A protein surface that mixes acidic side chains, exposed backbone and nonpolar patches poses a problem of chemical matching. A binder must cover the greasy parts while compensating every polar group it takes out of water. Here the surface belongs to a VapC family toxin of a type II toxin-antitoxin system from the Terrabacteria group.

The target sequence is: MKLLLDTHILLWALTDDARLPAKARKLIEDADNDICYSVVSPWEVQIKHDLHPDKLAVNARELAGYCEQAGFRPLSIRLQHVFGLASLEREAGAGVHKDPFDRMLVCQAAAEKMLLVTHDSRLGEYTEPCVFVV

The starting design, a helical minibinder of 78 residues, is: LSEKLREIIEEFERVLGEILKALEETYQAIKAETDKKEKKRLQKKFSLIIAQILHFFTKYALDVKRTTLEEEARAAAQ

The two are predicted to dock like this:
Amino acid sequence: MKLLLDTHILLWALTDDARLPAKARKLIEDADNDICYSVVSPWEVQIKHDLHPDKLAVNARELAGYCEQAGFRPLSIRLQHVFGLASLEREAGAGVHKDPFDRMLVCQAAAEKMLLVTHDSRLGEYTEPCVFVV
Amino acid sequence: LSEKLREIIEEFERVLGEILKALEETYQAIKAETDKKEKKRLQKKFSLIIAQILHFFTKYALDVKRTTLEEEARAAAQ
Repeated sequence: MKLLLDTHILLWALTDDARLPAKARKLIEDADNDICYSVVSPWEVQIKHDLHPDKLAVNARELAGYCEQAGFRPLSIRLQHVFGLASLEREAGAGVHKDPFDRMLVCQAAAEKMLLVTHDSRLGEYTEPCVFVV
Repeated sequence: LSEKLREIIEEFERVLGEILKALEETYQAIKAETDKKEKKRLQKKFSLIIAQILHFFTKYALDVKRTTLEEEARAAAQ
């Protein structure tokens, strides 16, 4: 199975952070799963690092290096991923979700037939079946 | 060697010992494992621990550099 990790799951796995859910760790370690990350995650990390380096010490180049060592495969943004943004729908009663990085992750997982692994329940409120909240 | 730098080095050595133990245990588990699927799982775990070690060394190097520069700046101001 192909897994796409959201930015928080990715960072927690690569830094041995206790916040990584046990279920996510099992999915990442599973021999049958291929682990991917989107290039939007290094992009988001670089922005947050530049704004608050005392809160997030990791930069984009370091994150990409950790991903390479862990055997995580990068996923580039393609036009078909961008086109998917217009089709995203939230479940009835769900609040507005505006994070452009998270929206791109959902579109990429849907287009590439990947399971998006996230700890953010708001991502589970998209109607797309590719979101797996851990 | 300042007290703050000594504390950073001591914490580094303690954490490094824990990580190296986990790495060795995983390596021995890989060597003993005969099931192909379980061996692949252990190899993925091993690669993840190596990535965490890379992060840990990077963080340590930055902590030492930052503390050294802060202490030099403080000494120059006195």

All structures and binding outcomes below are predicted in silico, not measured. Each variant mutates the best design so far, and its mutations are carried forward only if it ranks higher.

K44H/A51F changes two residues on the binder's second helix. Lys44 hydrogen-bonds to the target backbone at Ile28, Asp30 and Asn33, while Ala51 lies against the target's Tyr66, Gln69 and Ala70. The variant ranks lower and cannot be placed reliably on the target. Histidine may be too short to reach the backbone, or phenylalanine too large for the alanine's space, but the effects cannot be separated.

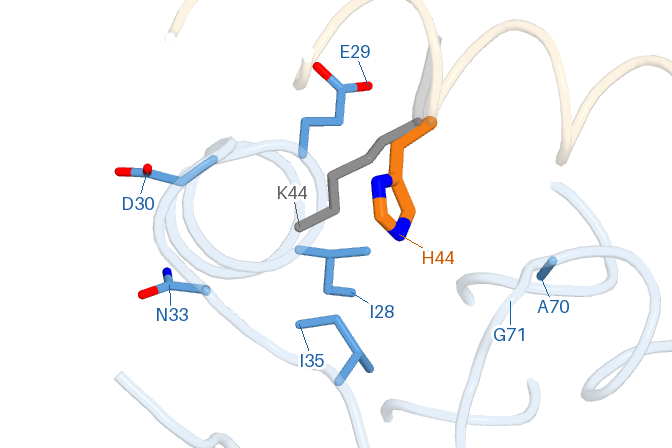
K44H is overlaid on the earlier pose near target Ile28, Asp30 and Asn33, with the old side chain gray, the new one orange and target residues blue. In every panel, a dashed line is a polar contact in that particular model; the text goes by what most predictions agree on, which may be fewer bonds.

I19H replaces a first-helix isoleucine that has no consistent contact with the target. The modelled interaction gets much stronger, and the mutation is kept. His19 rests against the target's loop residue Asp16 and hydrogen-bonds to it, probably giving this acidic residue a partner that a hydrocarbon side chain cannot supply.

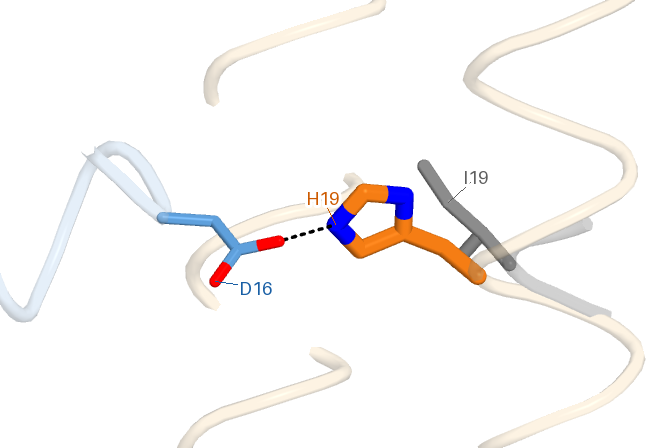
I19H is shown beside target Asp16.

H55E alters a second-helix histidine that touches the target's Thr15 and Tyr66. This variant is predicted to bind far worse, and no dependable pose emerges. A plausible cause is the cost of partly burying a negative charge against an already acidic target.

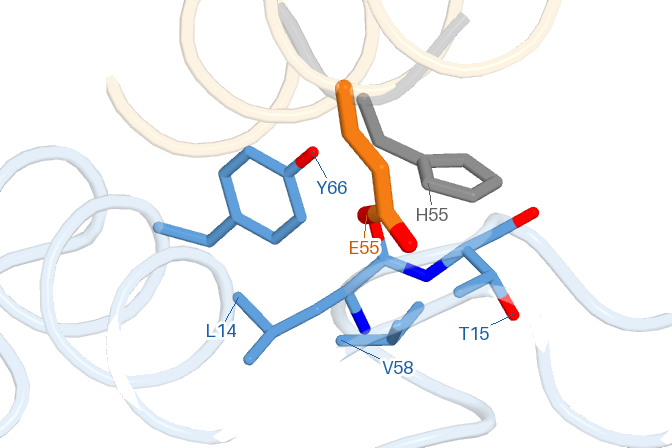
H55E is overlaid on the earlier pose among target Leu14, Thr15, Val58 and Tyr66.

L54M changes the neighbouring leucine, which leans on Tyr66 and Gln69 of a target helix. The ranking is essentially unchanged. Methionine meets the same two residues, so either nonpolar side chain seems to serve.

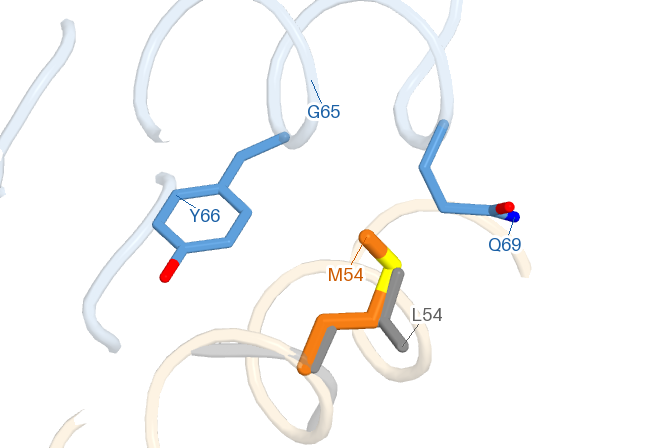
L54M appears with target Gly65, Tyr66 and Gln69.

L62S, farther along the second helix, replaces a leucine with no lasting target contact. Predicted binding stays about level. Serine finds no regular partner either, which fits the result.

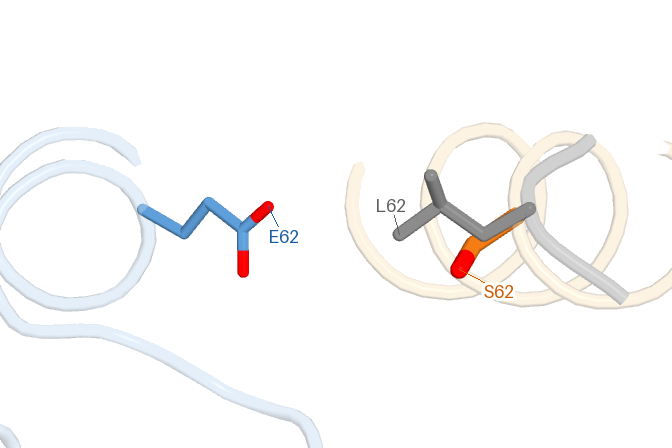
L62S is drawn with target Glu62.

K40R/R41M changes adjacent basic residues on the second helix. Lys40 touches the target's Ala31 and hydrogen-bonds to its backbone, and Arg41 forms a salt bridge with the target's Glu29. The pair underperforms by a wide margin in silico. Arg40 only grazes target Ala31 and Asp32, while Met41 still touches Glu29 but cannot pair with its charge. Either loss could contribute.

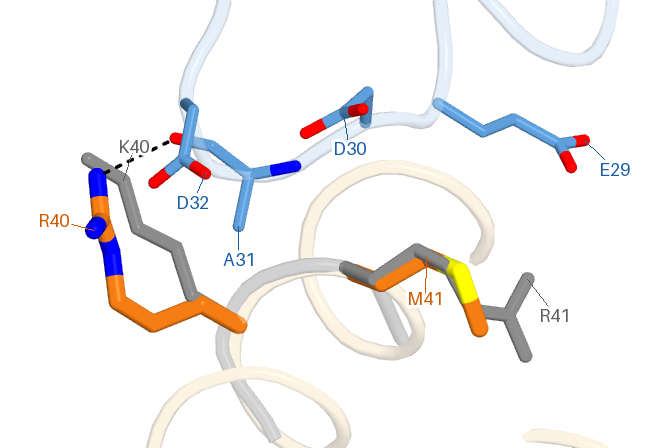
K40R/R41M is shown along target Glu29, Asp30, Ala31 and Asp32.

R41Y changes only the arginine that pairs with target Glu29. It is predicted to diminish binding sharply. Tyr41 lies against the glutamate without a salt bridge. Elsewhere, binder Leu48 leaves target Leu14, and binder Arg66 picks up target Asp54. Methionine and tyrosine both preserve contact at position 41, so positive charge is probably what they lack.

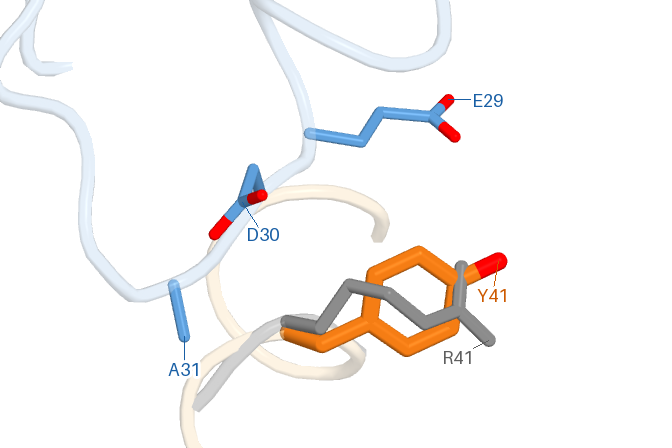
R41Y appears beside target Glu29, Asp30 and Ala31.

L54M/R66F revisits the leucine on target Tyr66 and Gln69 and replaces a second-helix arginine that has no stable contact in the best design so far. The modelled interaction hardly changes. Met54 keeps the leucine's partners, and Phe66 does not settle onto the target.

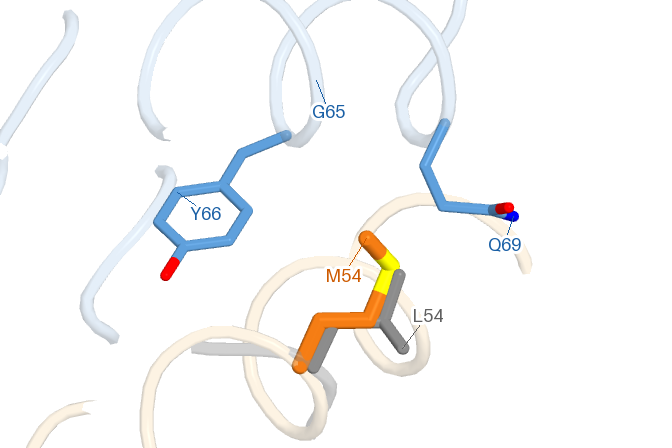
L54M, from L54M/R66F, is shown with target Gly65, Tyr66 and Gln69.

H19Y/K40I swaps two hydrogen-bonding residues, the histidine at target Asp16 and the lysine at target Ala31. The variant ranks about the same. Tyr19 reproduces the bond to Asp16, while Ile40 touches Ala31 without bonding to its backbone. That backbone bond may therefore be dispensable, unless the tyrosine masks its loss.

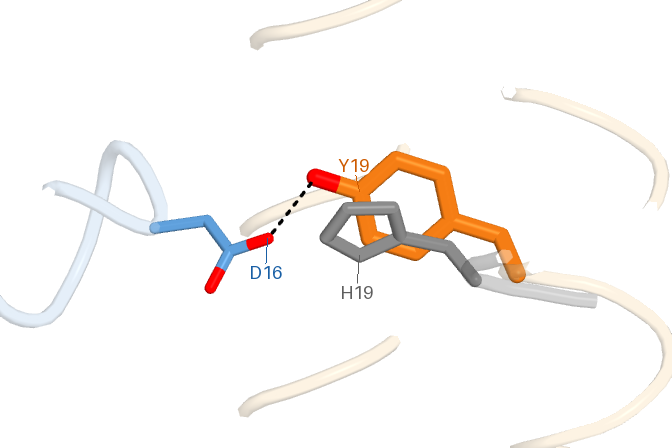
H19Y is drawn next to target Asp16.

A29E/S47A changes a first-helix alanine with no regular target partner and a second-helix serine that touches target Ala70. Predicted binding is little affected. The binder's new Glu29 stays unengaged, and Ala47 keeps the Ala70 contact, suggesting that the serine hydroxyl is not needed. Binder His19 loses its packing against target Asp16 but retains the hydrogen bond.

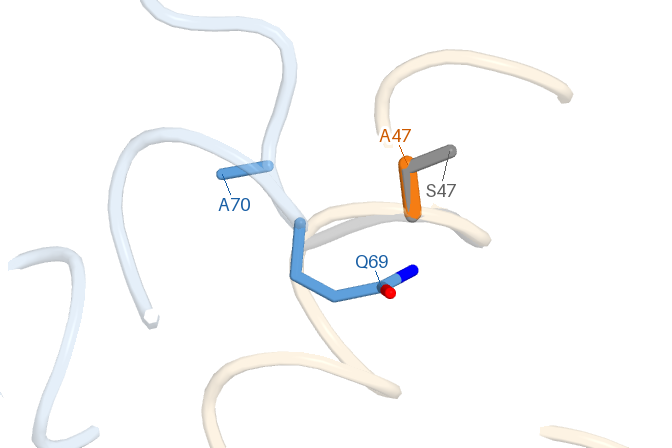
S47A is shown with target Gln69 and Ala70.

L62S/R66F combines two mutations already seen, at positions where neither leucine nor arginine steadily touches the target. The combination is predicted to boost binding, and both join I19H in the best design so far. Phe66 now lies against the target's loop residues Pro53 and Asp54, Ser62 brushes target Pro53 and Ala57, and binder Thr58 also reaches Ala57. Neither mutation helps in its earlier setting, so they appear to cooperate. Perhaps the smaller serine lets the aromatic ring approach the proline, a favourable stacking partner.

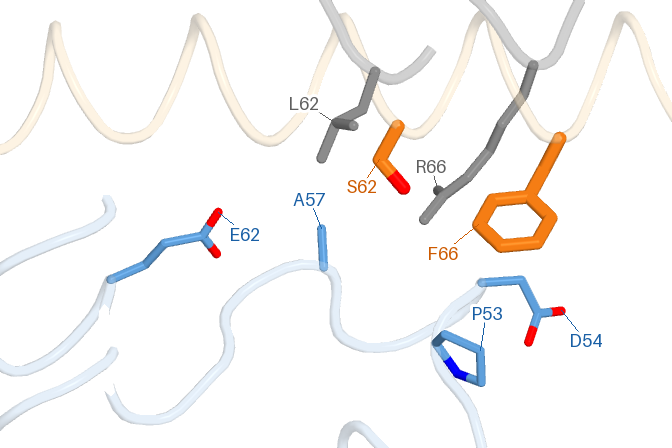
L62S/R66F appears with target Pro53, Asp54, Ala57 and Glu62.

H55I puts a branched hydrocarbon in place of the histidine on target Thr15 and Tyr66. The ranking holds about steady. Ile55 keeps both partners and adds target Leu14 and Val58, but binder Ala51 loses target Tyr66 and binder Leu54 loses target Gln69. The gains and losses may cancel.

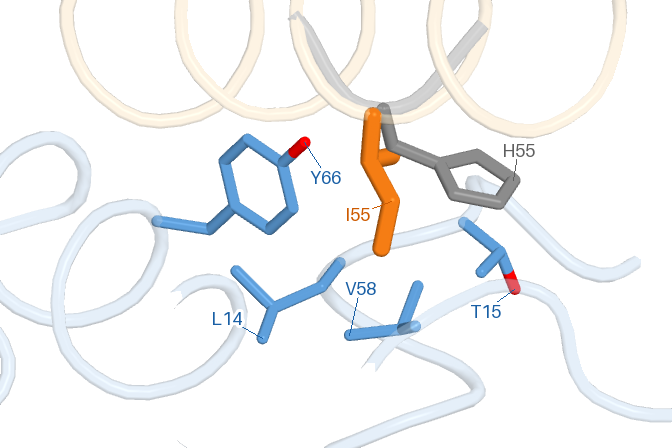
H55I is shown among target Leu14, Thr15, Val58 and Tyr66.

K31Q removes a first-helix charge that has no persistent partner on the target. The variant performs comparably in silico. Glutamine makes no steady contact either, as expected for a position outside the interface.

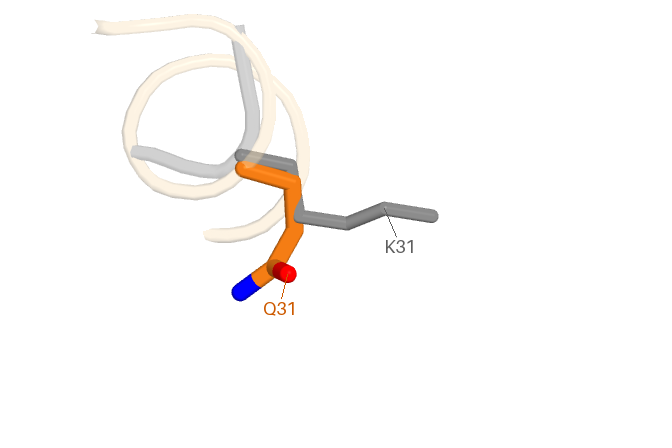
K31Q is shown with no target residue near enough to draw.

S47Y/L54W enlarges the serine on target Ala70 and the leucine on target Tyr66 and Gln69. It is predicted to bind about equally well. Trp54 extends its contacts to target Gly65, whereas Tyr47 only skims Gln69 and Ala70. Binder Ala51 and Thr58 lose target Ala70 and Ala57, respectively, so the added bulk seems to redistribute packing without improving it.

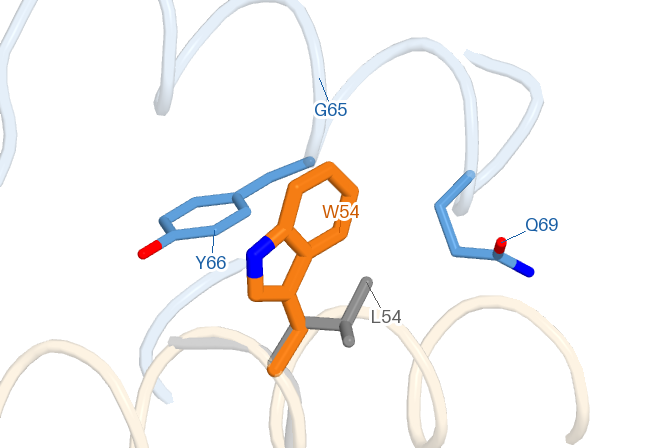
L54W is drawn with target Gly65, Tyr66 and Gln69.

L54M/F56I changes that same leucine on target Tyr66 and Gln69, along with a second-helix phenylalanine in marginal contact with target Thr15 and Asp16. The variant ranks higher, and both mutations are kept. Met54 retains the leucine's partners, and Ile56 has no consistent target contact. Binder His55 gains a hydrogen bond to target Tyr66, while binder Ala51 loses target Ala70. Since L54M is neutral earlier, removing the ring may be what lets the helix settle differently, but F56I is not tested alone and the credit belongs to the pair.

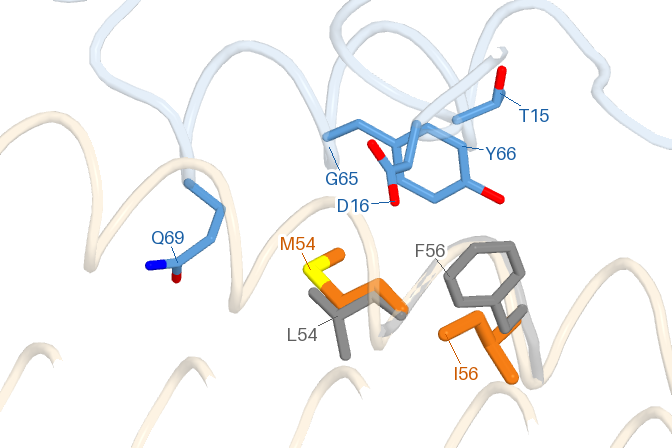
L54M/F56I appears with target Thr15, Asp16, Gly65, Tyr66 and Gln69.

H55Q replaces the histidine that touches target Thr15 and now hydrogen-bonds to target Tyr66. The modelled interaction gets much weaker. Gln55 touches both residues but lacks the hydrogen bond, and binder Leu48 slips off target Leu14. The bond may not be the whole explanation, since isoleucine is tolerated in an earlier background. More likely this spot suits a ring or a compact nonpolar group better than a flexible polar chain such as glutamine or glutamate.

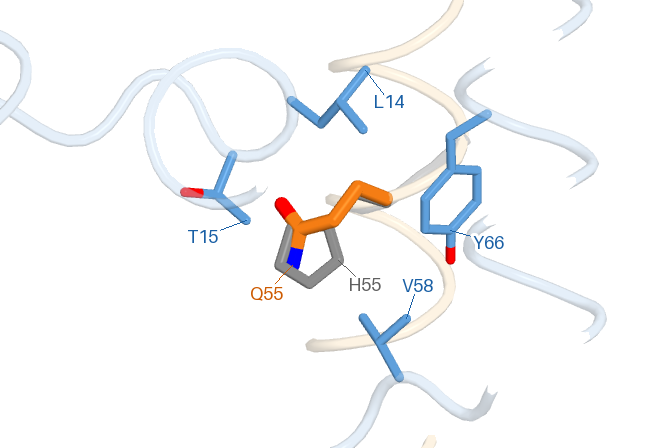
H55Q is shown among target Leu14, Thr15, Val58 and Tyr66.

The best design overall carries I19H/L54M/F56I/L62S/R66F. It is predicted to bind far better than the start, and its interface is modelled with confidence.

Its sequence is: LSEKLREIIEEFERVLGEHLKALEETYQAIKAETDKKEKKRLQKKFSLIIAQIMHIFTKYASDVKFTTLEEEARAAAQ

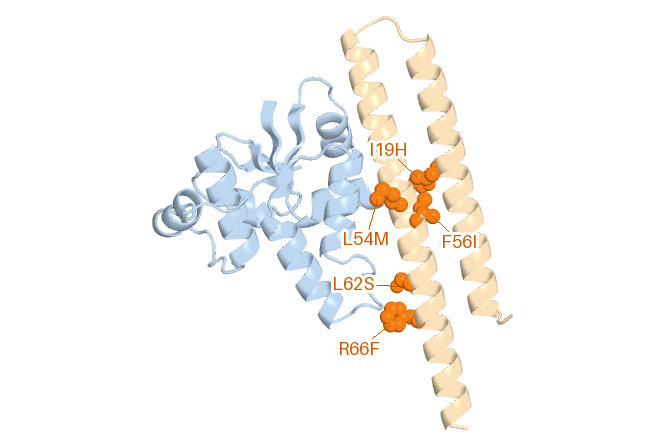
The final complex shows the target in pale blue and the binder in pale orange, with side chains that differ from the start as orange spheres.

For this target, the predictions favor a second helix that presents basic residues to the acidic stretch and its backbone. Binder Lys37 pairs with target Asp32, binder Arg41 with target Glu29, and binder Lys44 with the nearby backbone. In the middle of that helix, binder Leu48, Ala51, Gln52 and Met54 together cover target Leu14, Tyr66 and Gln69. Position 54 accepts leucine, methionine or tryptophan, and position 55 suits histidine, with isoleucine tolerated where tested.

At the edges, the predictions favor a hydrogen-bonding ring, histidine or tyrosine, at binder position 19 facing target Asp16. They also favor binder Ser62 together with Phe66 near target Pro53, and binder Ile56 in combination with Met54. They argue against removing the positive charge at 41, placing glutamate or glutamine at 55, and combining histidine at 44 with phenylalanine at 51.